# Replacements in an antibody Fv modelled against a TRAM domain-containing protein

Target, a TRAM domain-containing protein from Verrucomicrobiota: MQRPKVDDQLTLLTDTGKAEALCAEVLDDPAVEDGIILKVLARGSFERGQQCWIEDEDGSKIGATVKGVEPKQTIDTEVTLSAVLPSE

Starting Fv, numbered sequentially along the heavy (H:) and light (L:) chains, whose prefixes distinguish its residues from the target's: VH: QVQLVQSGAEVKKPGASVKVSCKASGYTFAAFTINWVRQAPGQGLEWMGWILPYDGDTNYAQKVQGRVTMTADTSTSTAYMDLRSLRSDDTAVYYCARVTLTDDPGNPGRKIVWGQGTTVTVSS VL: DIVMTQTPLSLSVTPGQPASISCKSSQSRVNSNGNTFLYWYLQKPGQPPQLLIYEVSNRDSGVPDRFSGSGSGTDFTLKISRVEAEDVGIYYCMQLYLGLWTFGQGTKVEIK

This is the structural model for those sequences.
Amino acid sequence: MQRPKVDDQLTLLTDTGKAEALCAEVLDDPAVEDGIILKVLARGSFERGQQCWIEDEDGSKIGATVKGVEPKQTIDTEVTLSAVLPSE
Amino acid sequence: QVQLVQSGAEVKKPGASVKVSCKASGYTFAAFTINWVRQAPGQGLEWMGWILPYDGDTNYAQKVQGRVTMTADTSTSTAYMDLRSLRSDDTAVYYCARVTLTDDPGNPGRKIVWGQGTTVTVSS
Amino acid sequence: DIVMTQTPLSLSVTPGQPASISCKSSQSRVNSNGNTFLYWYLQKPGQPPQLLIYEVSNRDSGVPDRFSGSGSGTDFTLKISRVEAEDVGIYYCMQLYLGLWTFGQGTKVEIK
């Protein structure tokens, strides 16, 4: 999967199902090789430590872990995810 | 393929500490949590907590909160569980385990891969 | 919190006969695809748990056809069509939800 970009439409595949997600922020994490931190806006139930796939529009997937959950004034939730991009 | 290999059996006295290791292979170690689960003789499985190797974040079960420290070393792809102030009721087999993704498209499945277990015996 | 309740807690079975184990969860945890992350494990004596069934009804690789899982909502069942000597052990159901692992208390299966 290529590095996500702001405004990418993503799908989170979690143990509570699929959630459509809008990529709001992507940060490279210099402390972790190929590590990225994503913030996405999504609807659904999320908890820190939850395992998921992040799926792009091409159907490519990477594994990720929910790092944080912040409800917003809208019906969306800001979900912070950590992931490691494939080196190839 | 995903594999979790644990350190060998331990015999400890009450009040001592034990540190069990879990070496992972076949996946991106940093990206996923490692869970620890134990089983006392004749009893069911008890979840102890998880560690995320990415940044060392942890979540501990209430029963072991304050006595457990989980760590990870990404350079060796090894997770550790350190249990302190051992009591006889900490005698158990300790497992590390990880959720994997087994599916493919449409309806993703999730499997759990278990380490082989580490027997810890706490006796006078 | 979800509680997983297995019945029976113990089975004594004549070889070649069927066995059935029930697992009930205190709340329904169905994902948006109508599925539940419910698992069945067998723990043979002296061994770690081994996966039999994932996501209610899917057999893991190498698991014999005599094992089948079914159910939905809160009620799930593991069936063994013909119990063999190597099927002895403790069977656990387990549910994964919001990153939490919840185990049933186990069902011990023995040969008469």

All structures and binding changes were computed by a model, and none was measured.

## H:T28L and H:N59T

When H:T28L and H:N59T were made, predicted recognition deteriorated sharply. In the starting Fv, the initial template, H:T28 (CDR-H1) rested on V84 and H:N59 (CDR-H2) grazed R48. The candidate could not be placed reliably, and neither replacement could be singled out.

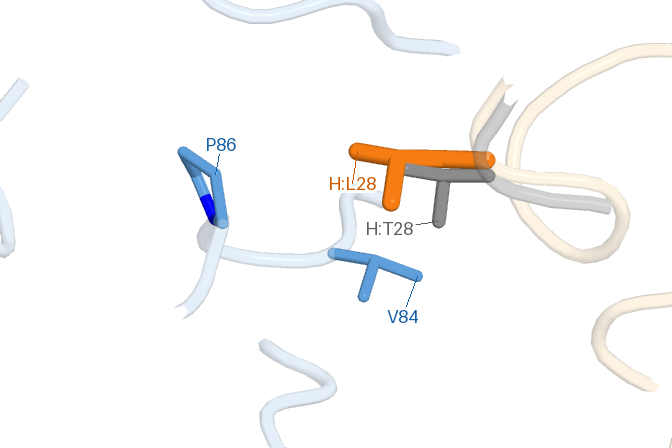
H:T28L is shown near V84 and P86, with the old side chain gray, the new one orange and target residues blue. The close-ups each come from a single predicted structure, whose polar contacts are dashed; the text goes by what most predictions agree on, which may be fewer bonds.

## L:Y97R

Introduced into the template, L:Y97R produced a large loss in predicted binding. The CDR-L3 tyrosine had lain against T16, but the arginine candidate gave no dependable complex from which to read a cause.

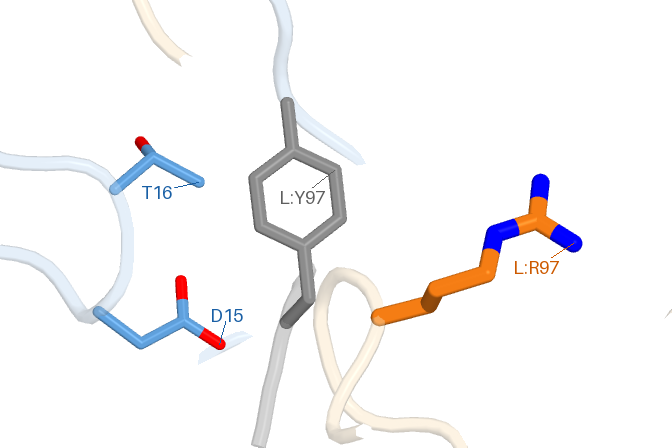
L:Y97R is shown with D15 and T16.

## L:S32T and L:Y97S

The L:S32T and L:Y97S candidate, modelled with the target, was seemingly a much weaker binder. In CDR-L1, threonine lost the serine's hydrogen bond to the K18 backbone, while the small L:S97 left T16 and only brushed E47. L:L98 and L:G99 also lost their backbone hydrogen bonds to D15, suggesting that the light chain's hold on this loop had loosened.

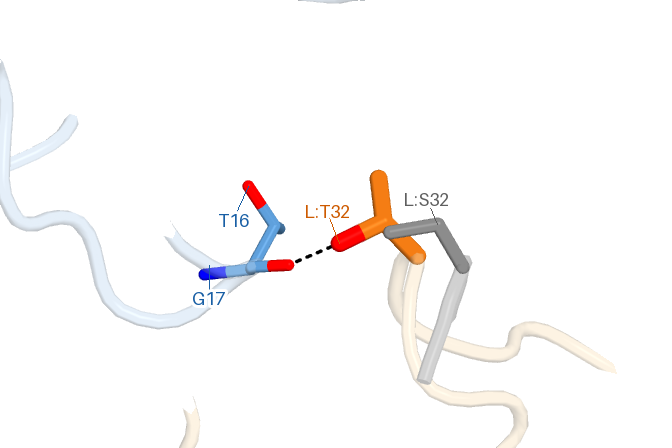
L:S32T is shown with T16 and G17, the old binder overlaid on the new pose.

## H:D103A

With H:D103A, predicted recognition deteriorated. Neither residue at this CDR-H3 position touched the target consistently, so the contacts did not explain the loss.

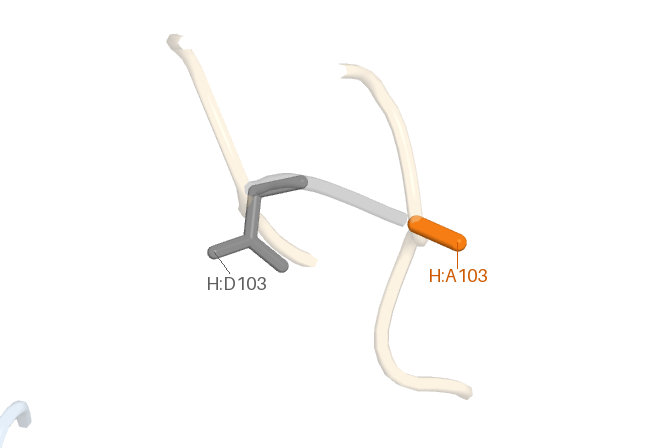
H:D103A is shown with the old binder overlaid on the new pose and no target residue close enough to draw.

## H:L52F and L:L100R

Together, H:L52F and L:L100R produced a gain in predicted binding, and the candidate became the template. The CDR-H2 phenylalanine kept the leucine's contacts with T65 and K67, perhaps covering their nonpolar parts more fully. Neither residue at L:100 (CDR-L3) made stable contact. H:F32 gained A64 and V84 and H:T33 gained G49, while H:Y54 withdrew from G35, I36 and I37. The two contributions could not be separated.

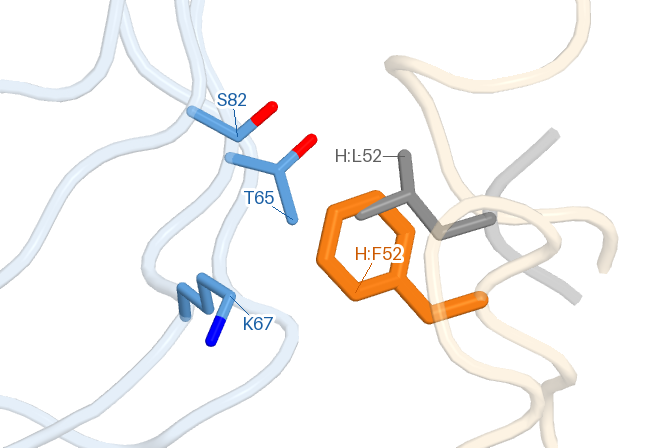
H:L52F is shown with T65, K67 and S82.

## H:R110F

The modelled H:R110F candidate was seemingly a stronger binder and was carried forward. In this template, the CDR-H3 arginine had no persistent contact, whereas phenylalanine nestled against L13, T14, Q51, C52 and W53. A rigid, nonpolar ring probably suited this partly hydrophobic patch better than a flexible, charged chain. H:D103 and H:P108 also reached W53, and H:D103 formed a salt bridge with K61, although H:P105 lost both of these partners.

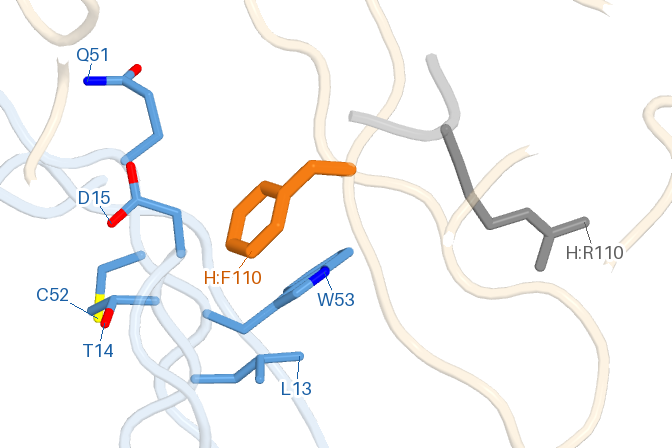
H:R110F is shown with L13, T14, D15, Q51, C52 and W53, the old binder overlaid on the new pose.

## H:F110P and L:L96Y

When H:F110P and L:L96Y were combined, predicted recognition fell steeply, and no reliable pose emerged. Proline removed the ring that had covered the patch around W53, and tyrosine added bulk where CDR-L3 met D15. Either could have been responsible.

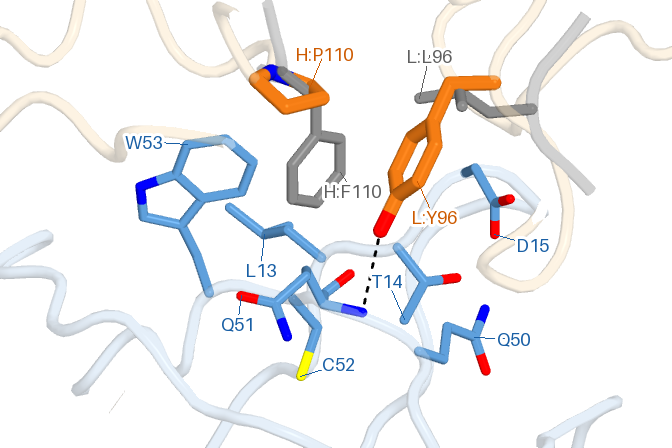
H:F110P and L:L96Y are shown with L13, T14, D15, Q50, Q51, C52 and W53.

## H:F32L and L:L96E

Introduced together, H:F32L and L:L96E produced a large loss in predicted binding. H:F32 (CDR-H1) had spanned Q51, G63, A64 and V84, but leucine reached only A64. L:E96 still touched D15 but placed two negative charges side by side. Reduced packing and repulsion both plausibly contributed, and CDR-H3 also lost contacts with W53 and K61.

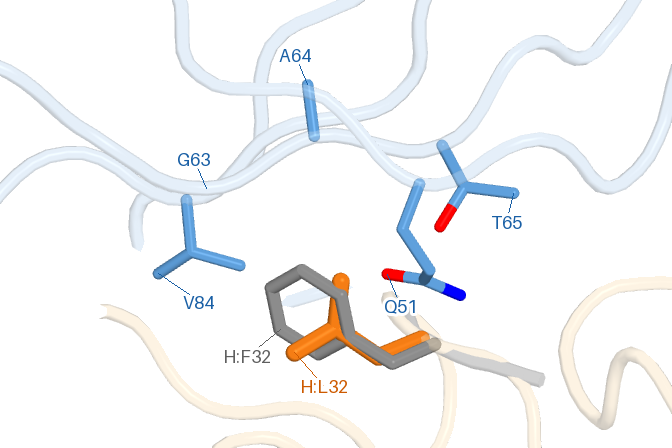
H:F32L is shown with Q51, G63, A64, T65 and V84.

## H:A30T and L:N31D

The H:A30T and L:N31D candidate was seemingly no different as a binder in the model, and was not adopted. In CDR-H1, threonine turned a glancing contact with V32 into packing. In CDR-L1, aspartate stayed against T16 and G17 but, lacking an amide donor, lost the hydrogen bond to the T16 backbone. H:D103 also left W53 and K61, so gains and losses may have cancelled.

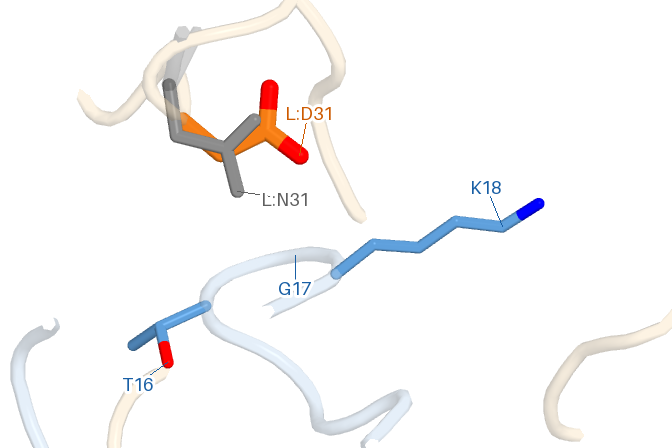
L:N31D is shown with T16, G17 and K18.

## L:G99K

With L:G99K, predicted recognition deteriorated severely. The CDR-L3 glycine had hydrogen-bonded to D15 through its backbone, and the lysine candidate found no trustworthy pose. Despite the acidic neighbour, a long basic side chain may not have fitted here.

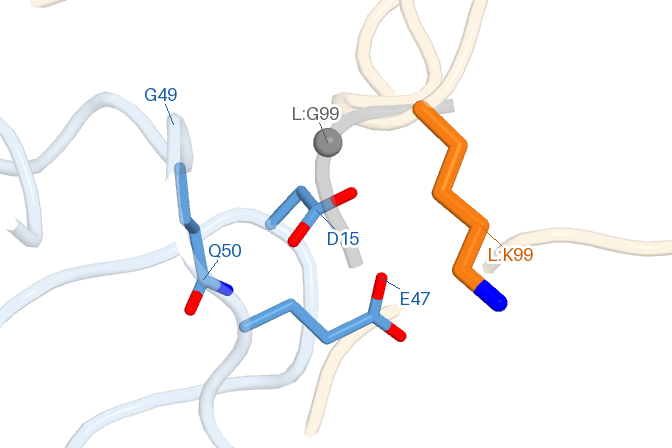
L:G99K is shown with D15, E47, G49 and Q50.

## H:V99D

Placed in the template, H:V99D produced a large loss in predicted binding. Both residues at this CDR-H3 position lay against Q51, but aspartate probably paid a cost for burying its charge. H:F32 lost A64 and H:T33 lost G49, and new contacts with K61 and K67 evidently did not compensate.

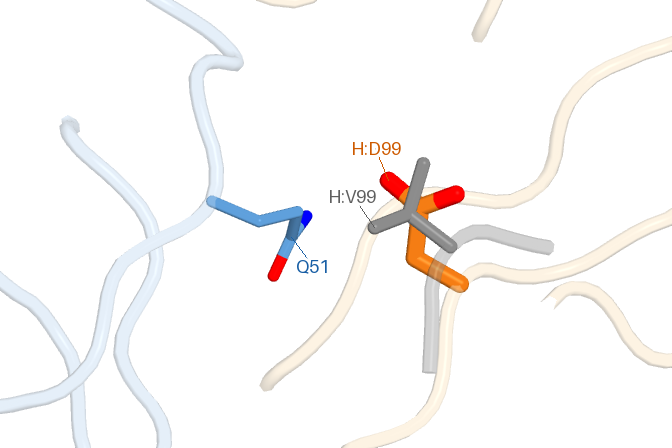
H:V99D is shown with Q51.

## H:W50Y

The H:W50Y candidate, modelled in complex, was seemingly a weaker binder. The CDR-H2 tryptophan had covered R48 and G49. Tyrosine kept G49 and hydrogen-bonded to the R48 backbone, but packing on R48 disappeared, as did the H:T58 backbone bond to it. The broader indole apparently supported this arginine better.

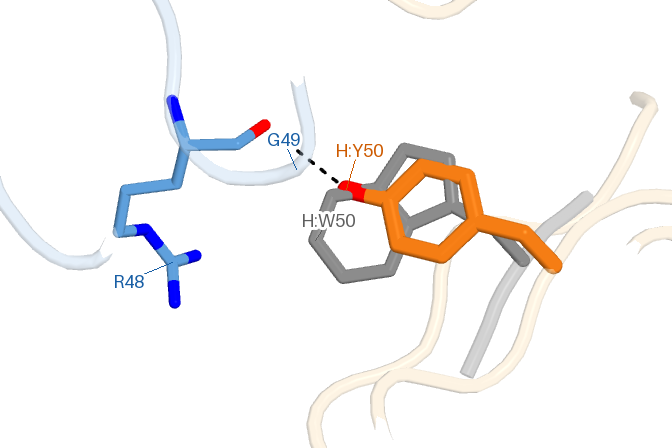
H:W50Y is shown with R48 and G49.

## H:Y54K and H:G109T

When H:Y54K and H:G109T were made, predicted recognition improved, and both entered the template. H:Y54 (CDR-H2) had hydrogen-bonded to D29 and leaned on D29, V32 and K67. Lysine formed a salt bridge with D29, hydrogen-bonded to S82 and lay along D29, A31 and V32, a plausible match for this acidic loop. H:T109 (CDR-H3) preserved the glycine's backbone bond to W53. H:D57 also gained a salt bridge with K67. This candidate alone could not apportion the gain.

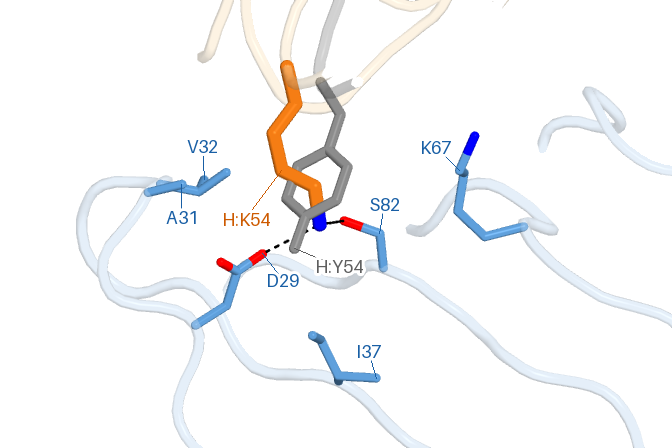
H:Y54K is shown with D29, A31, V32, I37, K67 and S82.

## H:P108S and L:G99D

Together, H:P108S and L:G99D produced a loss in predicted binding. The CDR-H3 proline had touched L13, W53 and K61, whereas serine retained only K61, adding a hydrogen bond to it. L:D99 kept the backbone bond to D15 and reached G49 and Q50, but brought another acid near D15. L:N35 and L:F37 also left L13. Thinner hydrophobic packing or the added charge could have explained the result.

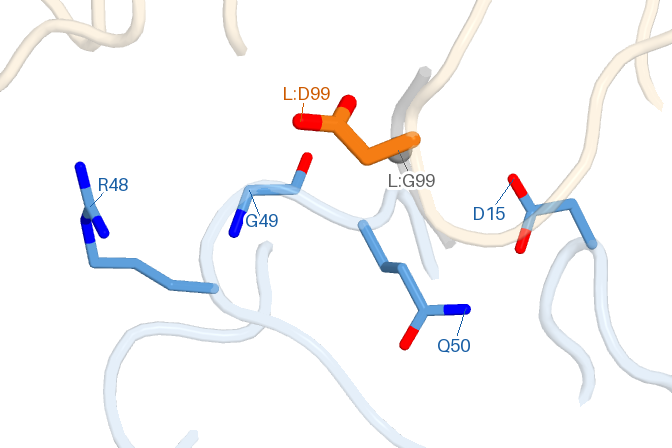
L:G99D is shown with D15, R48, G49 and Q50.

## H:K54Y and L:Y97R

The modelled H:K54Y and L:Y97R candidate was seemingly a weaker binder. Restoring tyrosine traded the D29 salt bridge for a hydrogen bond and gave up A31 and S82, while H:D57 lost its pairing with K67. L:R97 met T16 as the tyrosine had, so the contacts pointed toward the heavy-chain replacement.

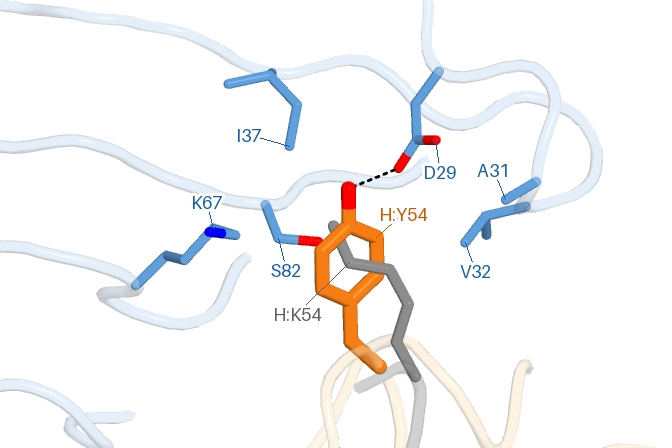
H:K54Y is shown with D29, A31, V32, I37, K67 and S82.

## H:D55Y

With H:D55Y, predicted recognition deteriorated. The CDR-H2 aspartate had formed a salt bridge with K67, which tyrosine could only lean against, and H:D57 lost its bridge to R48. This basic patch appeared to favor negative charge over added surface.

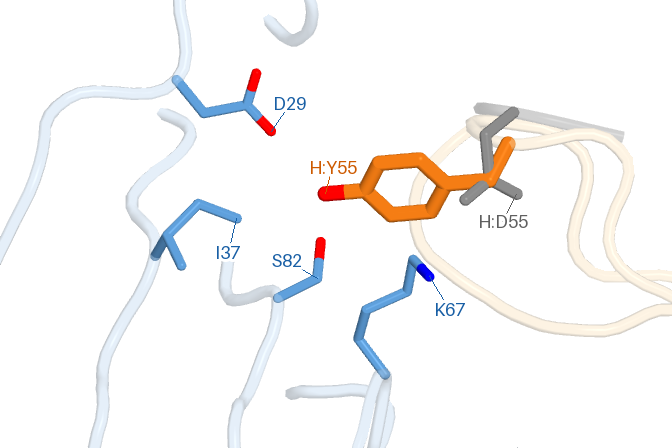
H:D55Y is shown with D29, I37, K67 and S82.

## H:F32I and H:D55R

Introduced into the template, H:F32I and H:D55R produced a large loss in predicted binding. Isoleucine kept only Q51, like leucine covering less than the phenylalanine ring. Arginine found a salt bridge with D29 but set a positive charge beside K67, its predecessor's partner. H:F52 also left K67, and H:T58 lost its bond to R48. Both replacements may have contributed.

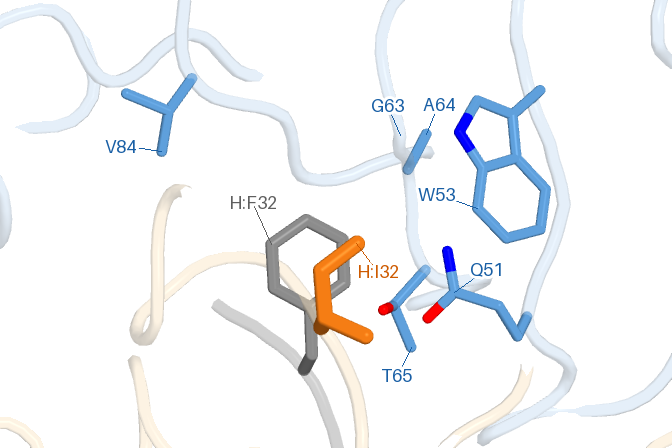
H:F32I is shown with Q51, W53, G63, A64, T65 and V84.

## L:Y97R in the updated template

The L:Y97R candidate, modelled on the updated template, was seemingly no different as a binder and was not adopted. Arginine rested on T16 as tyrosine had. Its severe effect in the starting Fv therefore seemed to depend on context, perhaps because that interface was less secure. The result also implicated H:K54Y in the loss predicted for that pair, supporting lysine at H:54.

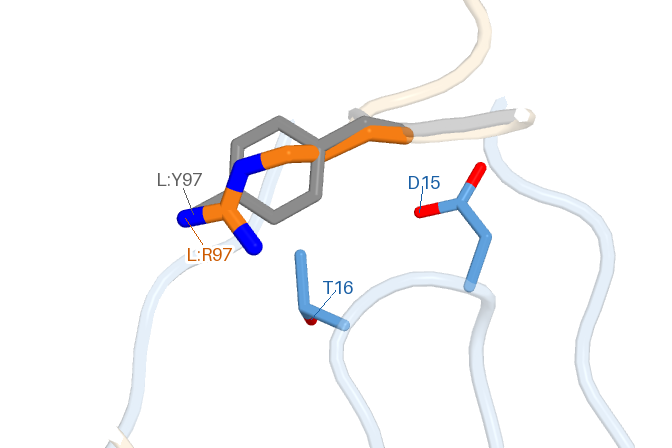
L:Y97R is shown with D15 and T16.

## Best design and the target's preferences

The best design carried H:L52F, H:Y54K, H:G109T, H:R110F and L:L100R. It had a confidently modelled interface and was predicted to bind far better than the starting Fv.

Final Fv: VH: QVQLVQSGAEVKKPGASVKVSCKASGYTFAAFTINWVRQAPGQGLEWMGWIFPKDGDTNYAQKVQGRVTMTADTSTSTAYMDLRSLRSDDTAVYYCARVTLTDDPGNPTFKIVWGQGTTVTVSS VL: DIVMTQTPLSLSVTPGQPASISCKSSQSRVNSNGNTFLYWYLQKPGQPPQLLIYEVSNRDSGVPDRFSGSGSGTDFTLKISRVEAEDVGIYYCMQLYLGRWTFGQGTKVEIK

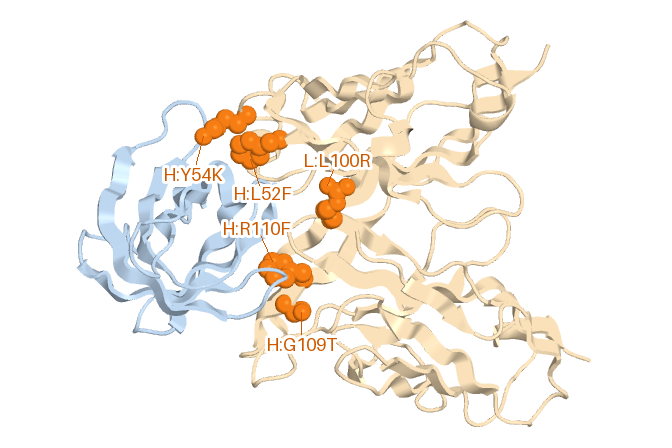
The final complex is shown with the target pale blue, the binder pale orange and side chains differing from the start as orange spheres.

The predictions favored aromatic cover over the target's strands, most clearly H:F110 on the patch formed by L13, T14 and Q51 to W53. H:W50 on R48 and G49 was preferred to tyrosine. H:F32, H:F52 and H:P108 added packing, although they were only varied alongside other replacements.

They also favored matched charges in CDR-H2, with H:K54 facing D29, H:D55 facing K67 and H:D57 bridging R48 and K67. H:D103 was worth keeping and paired with K61 in the final model. On the light chain, the favored arrangement had L:L96 against D15, with L:L98 and L:G99 holding that residue through backbone hydrogen bonds.

The predictions argued against an acid at H:99, lysine at L:99, and tyrosine in place of the H:D55 charge. Evidence from paired replacements further discouraged smaller side chains at H:32, proline at H:110, and like charges beside D15 or K67.